A tyrosine stands out on one helix of the bacterial regulatory protein RecX, in a patch of surface otherwise crowded with arginines and lysines. That patch is the site here, and the binder is an antibody Fv with a heavy and a light chain. Every complex described is a model, and every binding outcome is a prediction drawn from those models, with nothing measured.

Target sequence: MREIKAKIDNPLSELISDDIFDLLDSHGLIDDKAVRDYQIRKKFKQLRSGKLSAGDAIDAIRAEYPYLQFDTIRKIVYQISK

Starting Fv: VH: EVQLLESGGDLIQPGGSLRLSCAASGVTIRDYYMSWVRQAPGKGLEWVSIIYLSGDTDYADSVKGRFTISRDNSKNTLYLQMHSLRAEDTAVYYCARGKISVTMDVWGKGTTVTVSS VL: DIVMTQSPSFLSASVGDRVTITCRASQGISDDLAWYQQKPGKAPKLLIQAFDFLQSGVPSRFSGSGSGTEFTLTISSLQPEDFATYYCQQDDSPPFTFGQGTKVEIK

In silico complex, binder last:
Amino acid sequence: MREIKAKIDNPLSELISDDIFDLLDSHGLIDDKAVRDYQIRKKFKQLRSGKLSAGDAIDAIRAEYPYLQFDTIRKIVYQISK
Amino acid sequence: EVQLLESGGDLIQPGGSLRLSCAASGVTIRDYYMSWVRQAPGKGLEWVSIIYLSGDTDYADSVKGRFTISRDNSKNTLYLQMHSLRAEDTAVYYCARGKISVTMDVWGKGTTVTVSS
Amino acid sequence: DIVMTQSPSFLSASVGDRVTITCRASQGISDDLAWYQQKPGKAPKLLIQAFDFLQSGVPSRFSGSGSGTEFTLTISSLQPEDFATYYCQQDDSPPFTFGQGTKVEIK
Repeated sequence: MREIKAKIDNPLSELISDDIFDLLDSHGLIDDKAVRDYQIRKKFKQLRSGKLSAGDAIDAIRAEYPYLQFDTIRKIVYQISK
Repeated sequence: EVQLLESGGDLIQPGGSLRLSCAASGVTIRDYYMSWVRQAPGKGLEWVSIIYLSGDTDYADSVKGRFTISRDNSKNTLYLQMHSLRAEDTAVYYCARGKISVTMDVWGKGTTVTVSS
Repeated sequence: DIVMTQSPSFLSASVGDRVTITCRASQGISDDLAWYQQKPGKAPKLLIQAFDFLQSGVPSRFSGSGSGTEFTLTISSLQPEDFATYYCQQDDSPPFTFGQGTKVEIK
């Protein structure tokens, strides 16, 4: 399996530059839970586009977030409208 | 605001071909699930086809081999190419977007295809 | 193909009534059930996805429940504007089939 770099410290690299992320983070303006939830929704959308069922996509996400319950991830992905 | 506008519906004879278009605004269609759904006069909804984010596609059995879904990102437009049309393809055809899943949270107003001798 | 069967096909009720529409899948679809409302001459409108997640702008009198193969849409107090046809759809696997619809008339 090819190494996926999640290793950039900027988990929002599709939205803002690394410099902007570092600036916001240094001022305590980054909500870690919101960032995690954004990444979970992005992964869910990608996995469903790969034709996984919703259940299988949530199970695949749980491999990356083993401390989250199935229903927790389900709520995260379906409650994206605010 | 997201809007979808279908066009290209027409009266056509059996065996004919037609291409439907769905022009999108307020959304970049490459980033979403895009589907076609049809509704025959006085009947229920029938899912027709989807194009996934990857560009992969799926079709209802009733249209497989005859219809092709595609998109043109430079025009932000979804297409449904229909061949070998039959009377039972007569319907209003809706274009629809799925934001997070294949469920369709934005719909166009529909375009009418009538297949009649 | 997963066959989605709605019951009843037609329903007549009074304003203020509690209305329940049932959708049954021919095989398990987990939580992958959506409900749509369609008024005459209009495109469908998504009400609920993942069986119980209400879409923004949808009145709270609408709710969904169920799991596996049996799902329900409930309107807790029917209003005149709820006159419409309601469709379920499974989004578990393609083809993403719809139920045949339930027409609700208000008396």

Residues are numbered sequentially along each chain, so the numbers do not follow an antibody scheme. Each mutant is made from, and compared with, the reference, meaning the best design so far. The first reference is the starting Fv, which has no reliably modeled position on the target.

## Mutant 1

Heavy Asp58Tyr/Ile100Phe is a poorer predicted binder than the reference. The replacements put aromatic rings into CDR-H2 and CDR-H3, and the first also removes a negative charge that could suit this basic site. Neither Fv docks reliably, so there are no contacts to explain the drop.

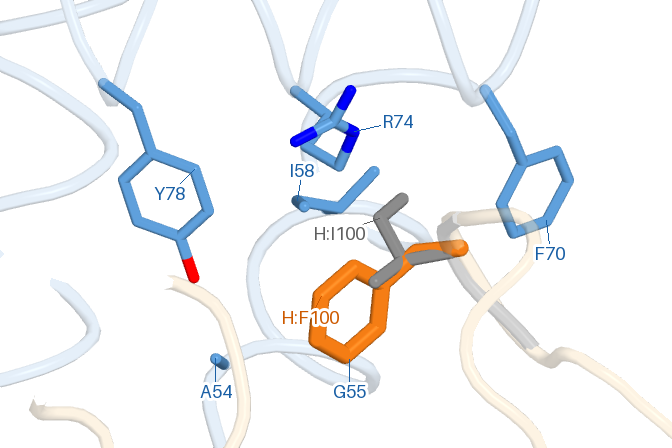
Heavy Ile100Phe near target Phe70, Arg74 and Tyr78, with the earlier binder overlaid on the new pose, the old side chain gray, the new one orange and target residues blue. Only one of the repeated predictions is pictured each time, with dashes for its possible hydrogen bonds; a bond that most other predictions lack is treated as absent in the text.

## Mutant 2

Heavy Leu53Ser with light Ala50Leu scores below the reference. CDR-H2 trades a hydrophobic side chain for a small polar one, while CDR-L2 gains bulk. The placement remains uncertain, and the loss cannot be assigned to either change.

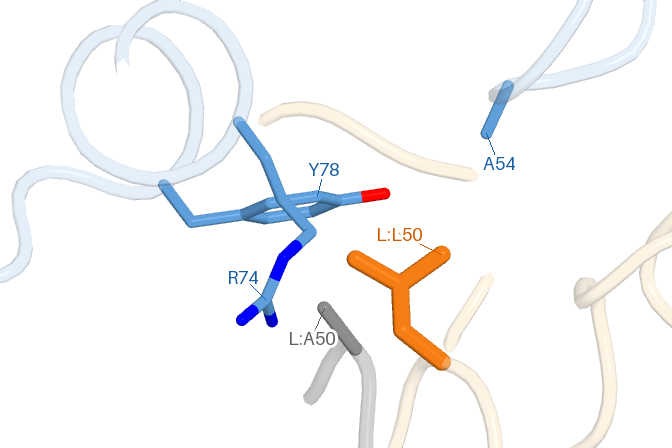
Light Ala50Leu with target Ala54, Arg74 and Tyr78.

## Mutant 3

On its own, heavy Asp56Ala makes a poorer predicted binder. Removing a CDR-H2 carboxylate may weaken the general attraction to a positively charged surface, although no dependable contacts are available to test that idea.

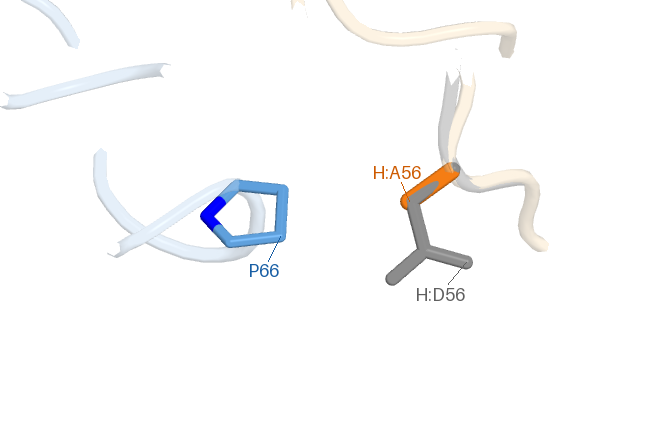
Heavy Asp56Ala near target Pro66, with the earlier binder overlaid on the new pose.

## Mutant 4

The pair heavy Tyr33Gly/Ile100Lys also scores below the reference. It strips a ring from CDR-H1 and puts a positive charge into CDR-H3. Either could be unwelcome at a basic site, but the models settle on no binding mode that would show it.

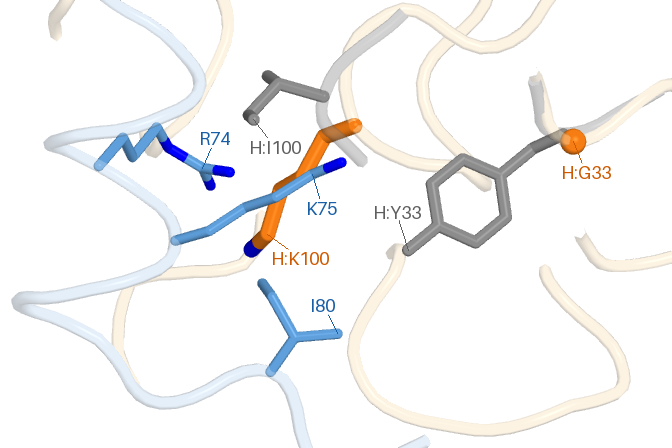
Heavy Tyr33Gly/Ile100Lys with target Arg74, Lys75 and Ile80, the earlier binder overlaid on the new pose.

## Mutant 5

Heavy Asp31Val scores about level with the reference and is not kept. The Fv is still poorly located on the target. Unlike heavy Asp56, this CDR-H1 acid appears dispensable, so net charge alone is an incomplete guide.

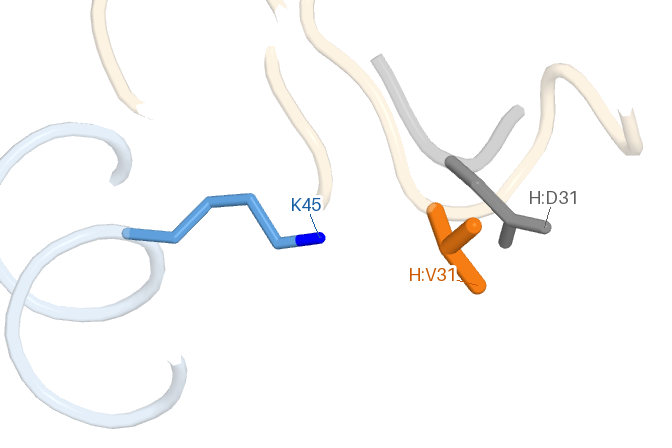
Heavy Asp31Val beside target Lys45.

## Mutant 6

Heavy Lys99Tyr with light Asp31Glu gives a better predicted binder, and both replacements enter the reference. The Fv now takes up a defined position. Heavy Tyr99, in CDR-H3, rests against target Ile80, while light Glu31, in CDR-L1, lies along target Arg74 and forms a salt bridge with it.

Losing the lysine may ease repulsion from the basic surface, and glutamate reaches farther than aspartate. Both explanations are plausible, and this mutant cannot separate them.

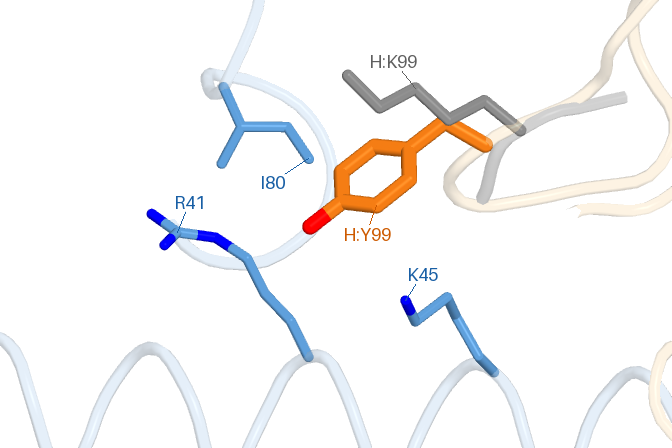
Heavy Lys99Tyr with target Arg41, Lys45 and Ile80.

## Mutant 7

Heavy Tyr33Gln with light Phe53Leu scores below the new reference. Heavy Tyr33 had leaned on target Ser49 and hydrogen-bonded to the backbone of target Lys45 and Ser49, whereas glutamine only grazes that area. In CDR-L2, leucine keeps the phenylalanine's contacts with target Arg74 and Tyr78, gives up Lys75 and Gln79, and picks up Ile80.

Heavy Tyr99 gains a hydrogen bond to target Gln79, but it and heavy Ile100 both leave target Ile80. The likely cost is the loss of broad aromatic surface, at one position or both.

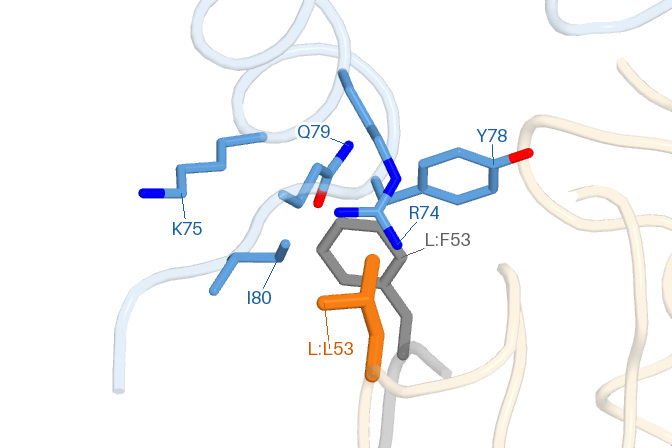
Light Phe53Leu with target Arg74, Lys75, Tyr78, Gln79 and Ile80.

## Mutant 8

With heavy Ile100Asp and light Asp52Leu, the Fv is a much poorer predicted binder. In the reference, heavy Ile100 nestles among target Arg41, Phe44, Lys45, Val77, Tyr78 and Ile80, and light Asp52 in CDR-L2 forms a salt bridge with target Arg74. The mutant has no dependable placement.

Despite its basic rim, the patch around heavy Ile100 is largely hydrophobic, and burying a carboxylate there would probably be costly. The other replacement removes an ion pair, which may also contribute.

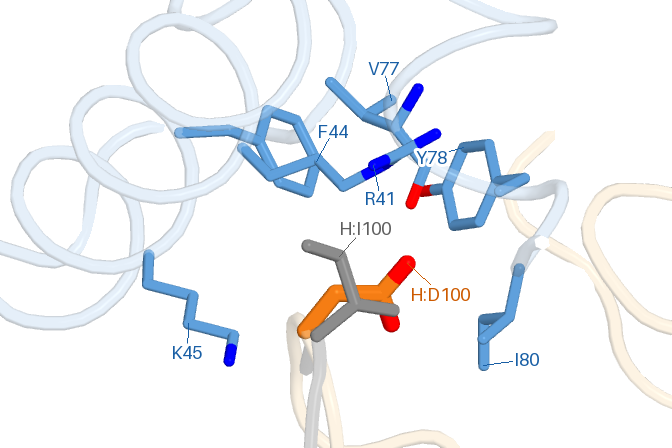
Heavy Ile100Asp with target Arg41, Phe44, Lys45, Val77, Tyr78 and Ile80.

## Mutant 9

Heavy Tyr52Arg with light Asp52Ala scores far below the reference. Heavy Tyr52, in CDR-H2, normally lies against target Ser49 and Lys51, so arginine would bring a positive charge close to a lysine. Alanine, meanwhile, cannot maintain the light chain's salt bridge to target Arg74. The binding mode becomes uncertain, and either change could be responsible.

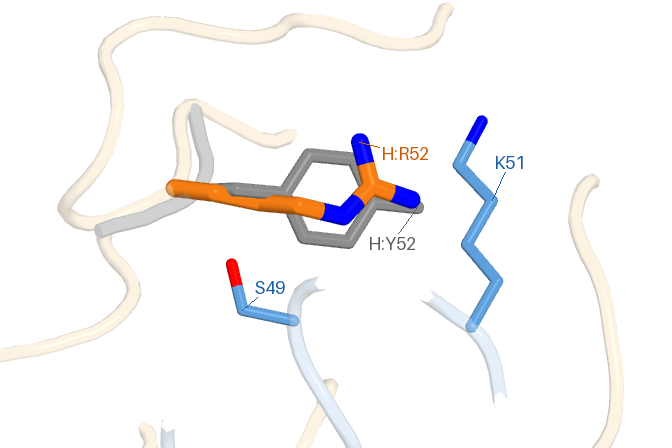
Heavy Tyr52Arg with target Ser49 and Lys51, the mutant overlaid on the earlier design's pose.

## Mutant 10

Light Asp32Val is about as good a predicted binder as the reference, which stays unchanged. This CDR-L1 position exchanges a salt bridge with target Arg48 for nonpolar contact with target Ala54 and Tyr78.

Elsewhere, heavy Ser54 hydrogen-bonds to the backbone of target Ser49, heavy Asp56 meets target Lys51, and the heavy Thr57 backbone bonds to that lysine. Heavy Tyr99 loses target Ile80 and heavy Ile100 loses target Tyr78. The gains and losses appear to cancel.

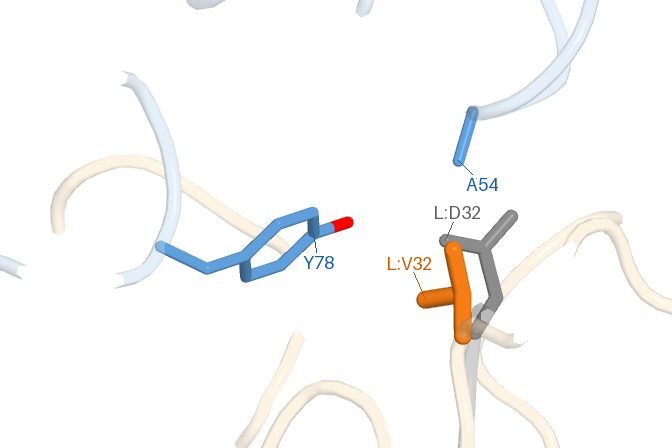
Light Asp32Val with target Ala54 and Tyr78, the earlier binder overlaid on the new pose.

## Mutant 11

Light Asp91Leu scores far above the reference and takes its place. This CDR-L3 residue hydrogen-bonds to target Arg48 through its backbone, both before and after the replacement. The new contacts are on the heavy chain: Ser101 bonds to target Arg48, Asp56 rests on target Lys51, and the Thr57 backbone bonds to the same lysine. Light Glu31 loses its salt bridge to target Arg74.

The leucine's own contacts do not explain the gain. One possibility is that the aspartate brought charge to the interface without a salt bridge to repay it, and that leucine lets the loops seat better.

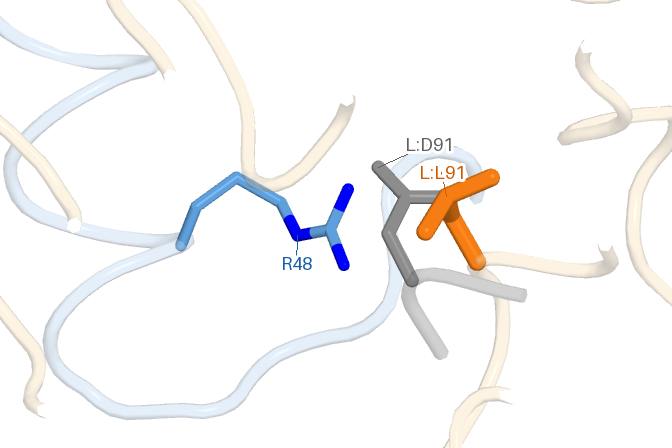
Light Asp91Leu beside target Arg48.

## Mutant 12

Heavy Tyr33Gln/Ser101Tyr is a far poorer predicted binder. In the reference, heavy Tyr33 covers target Arg48 and Ser49 and bonds to the backbone of target Lys45 and Ser49, while heavy Ser101 in CDR-H3 bonds to target Arg48. The mutant no longer docks convincingly. Glutamine again removes a ring, and tyrosine may be too large for the serine's place, but their shares are unknown.

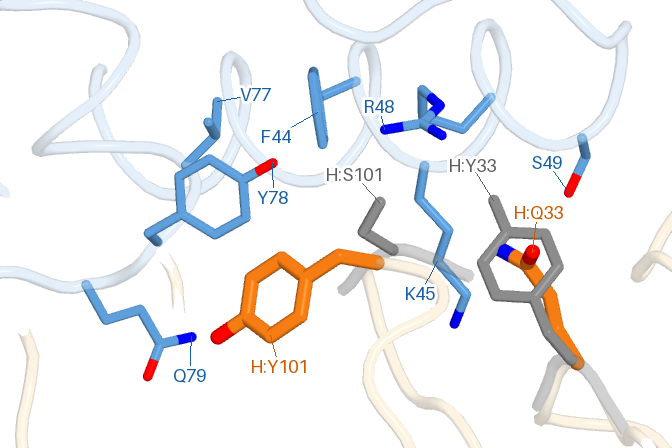
Heavy Tyr33Gln/Ser101Tyr with target Phe44, Lys45, Arg48, Ser49 and Tyr78 among the residues drawn.

## Mutant 13

Light Gln55Asn leaves the score essentially unchanged and is not carried forward. Neither amide holds a lasting contact with the target, which fits the indifference to shortening this CDR-L2 side chain.

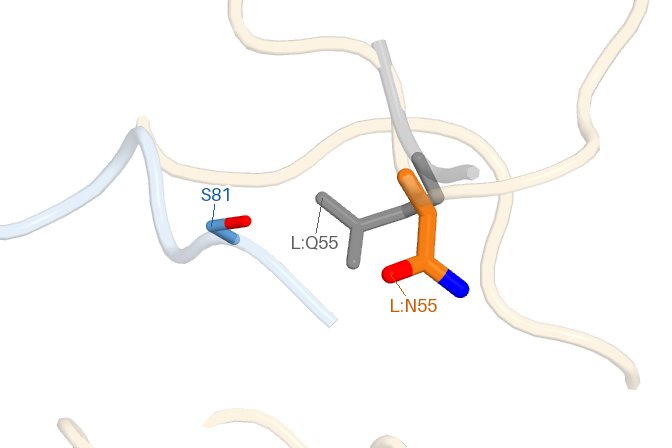
Light Gln55Asn with target Ser81.

## Mutant 14

The single replacement heavy Tyr52Asn scores far below the reference. The tyrosine's contact with target Ser49 and Lys51 gives way to an uncertain placement of the whole Fv. Asparagine adds no charge, so the result points to the missing ring, whose flat face suits the long aliphatic stem of a lysine. The same loss could have contributed to the result with arginine here.

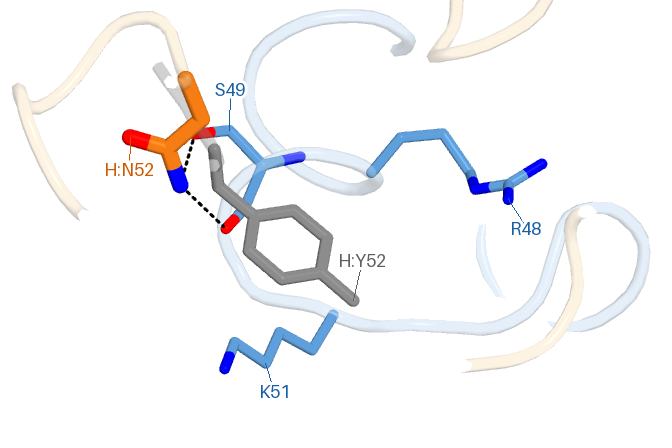
Heavy Tyr52Asn with target Arg48, Ser49 and Lys51.

## Mutant 15

Heavy Arg97Pro yields a poorer predicted binder. Neither residue, at the base of CDR-H3, engages the target consistently, but the loop's contacts shift. Heavy Ile100 leaves target Arg41, Lys45 and Val77 for target Arg48, which it touches and hydrogen-bonds through its backbone, and heavy Ser101 meets target Phe44. Proline probably reshapes the loop and draws the isoleucine partly out of its seat.

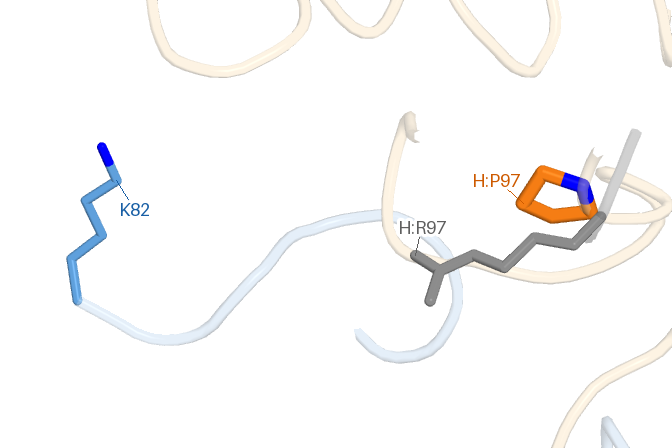
Heavy Arg97Pro with target Lys82.

## Mutant 16

Heavy Arg97Lys with light Asp32Lys scores far below the reference. The heavy replacement conserves charge at a position with no lasting target contact. The light one reverses the charge of a residue paired with target Arg48, and the model loses its defined binding mode.

Since valine was tolerated at light position 32, repulsion is a likelier cause than the missing salt bridge alone. A disturbed CDR-H3 base cannot be excluded.

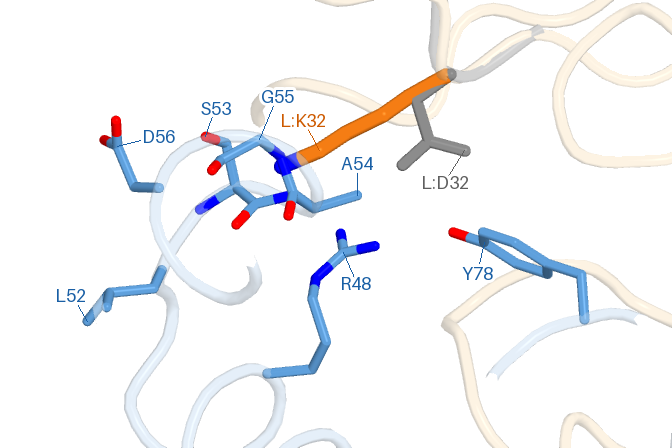
Light Asp32Lys with target Arg48, Ala54 and Tyr78 among the residues drawn, the mutant overlaid on the earlier design's pose.

## Mutant 17

Heavy Tyr99Lys/Ile100His proves a much poorer predicted binder. In the reference, heavy Tyr99 merely brushes target Lys45, whereas heavy Ile100 fits against target Arg41, Phe44, Lys45, Val77 and Tyr78. No reliable placement survives the replacements. Lysine restores a positive charge near basic residues, and histidine offers a polar ring where a branched hydrocarbon sat, so both are plausible causes.

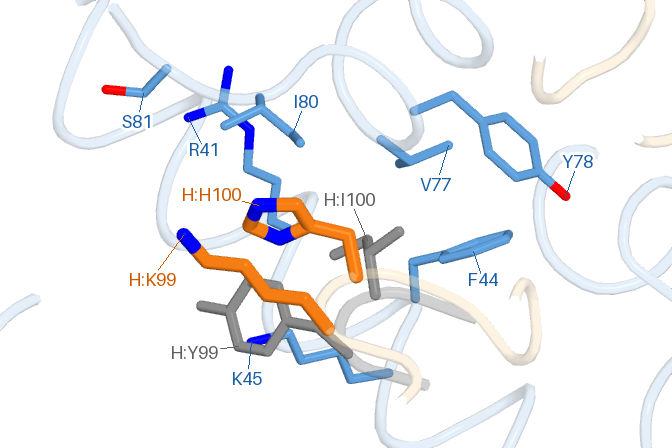
Heavy Tyr99Lys/Ile100His with target Arg41, Phe44, Lys45, Val77, Tyr78 and Ile80 among the residues drawn.

## Mutant 18

Heavy Tyr33Phe/Val102Pro scores above the reference, and both replacements are kept. Phenylalanine still lies against target Arg48 and Ser49, although the tyrosine's hydrogen bonds to the target backbone are gone. In CDR-H3, proline touches target Arg48 more lightly than valine did, and heavy Ser101 loses its bond to that arginine.

These losses do not explain an improvement. Proline may stiffen the loop in a useful shape, or phenylalanine may be easier to bury. The result does suggest that heavy position 33 can do without its hydroxyl when the ring remains.

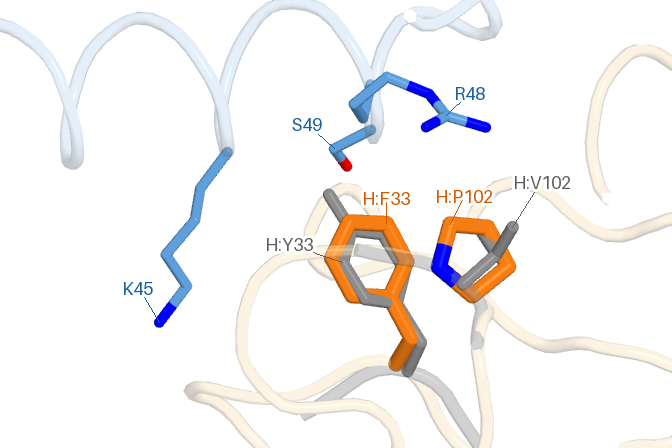
Heavy Tyr33Phe/Val102Pro with target Lys45, Arg48 and Ser49.

## The resulting design

The best design overall is mutant 18, which carries heavy Tyr33Phe/Lys99Tyr/Val102Pro and light Asp31Glu/Asp91Leu. It is a far better predicted binder than the starting Fv, with an interface modeled at moderate confidence.

Final Fv: VH: EVQLLESGGDLIQPGGSLRLSCAASGVTIRDYFMSWVRQAPGKGLEWVSIIYLSGDTDYADSVKGRFTISRDNSKNTLYLQMHSLRAEDTAVYYCARGYISPTMDVWGKGTTVTVSS VL: DIVMTQSPSFLSASVGDRVTITCRASQGISEDLAWYQQKPGKAPKLLIQAFDFLQSGVPSRFSGSGSGTEFTLTISSLQPEDFATYYCQQLDSPPFTFGQGTKVEIK

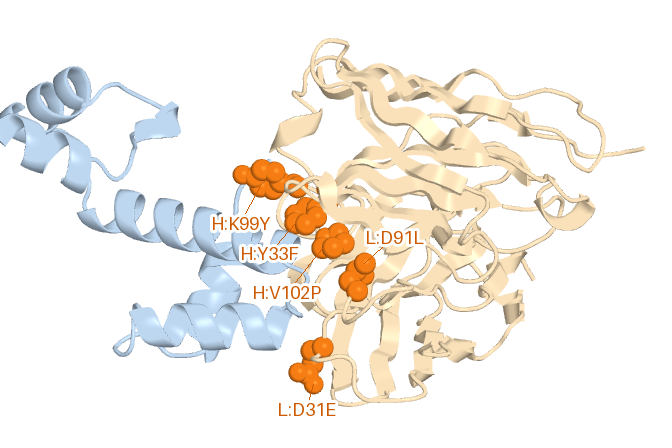
The whole final complex, with the target pale blue, the binder pale orange and the side chains that differ from the start shown as orange spheres.

## What the predictions favor

The predictions favor hydrophobic and aromatic side chains against this basic surface, with acids placed where they can find a partner. Heavy Ile100 supplies a branched hydrocarbon for target Arg41, Phe44 and Tyr78, and heavy Tyr99 covers target Ile80. Every mutant that changes the isoleucine scores lower, though each carries another replacement too.

Rings are favored at heavy 33, over target Arg48 and Ser49, and at light 53, across target Arg74, Lys75, Tyr78 and Gln79. The clearest case for a ring is heavy Tyr52, against target Ser49 and Lys51. The backbone of heavy residues 53, 54 and 57 hydrogen-bonds to that same stretch.

Among the acids, heavy Asp58 pairs with target Lys51, light Asp52 with target Arg74, and light Asp32 with target Arg48, although valine serves about as well in that last place. Heavy Asp56, beside target Lys51, also appears worth keeping. At light 91, where the backbone makes the bond to target Arg48, leucine is strongly favored over aspartate.

The changes to avoid are new positive charges facing the site, polar or charged residues at heavy 100, loss of the interface rings, and proline at heavy 97, which appears to unsettle CDR-H3 without touching the target itself.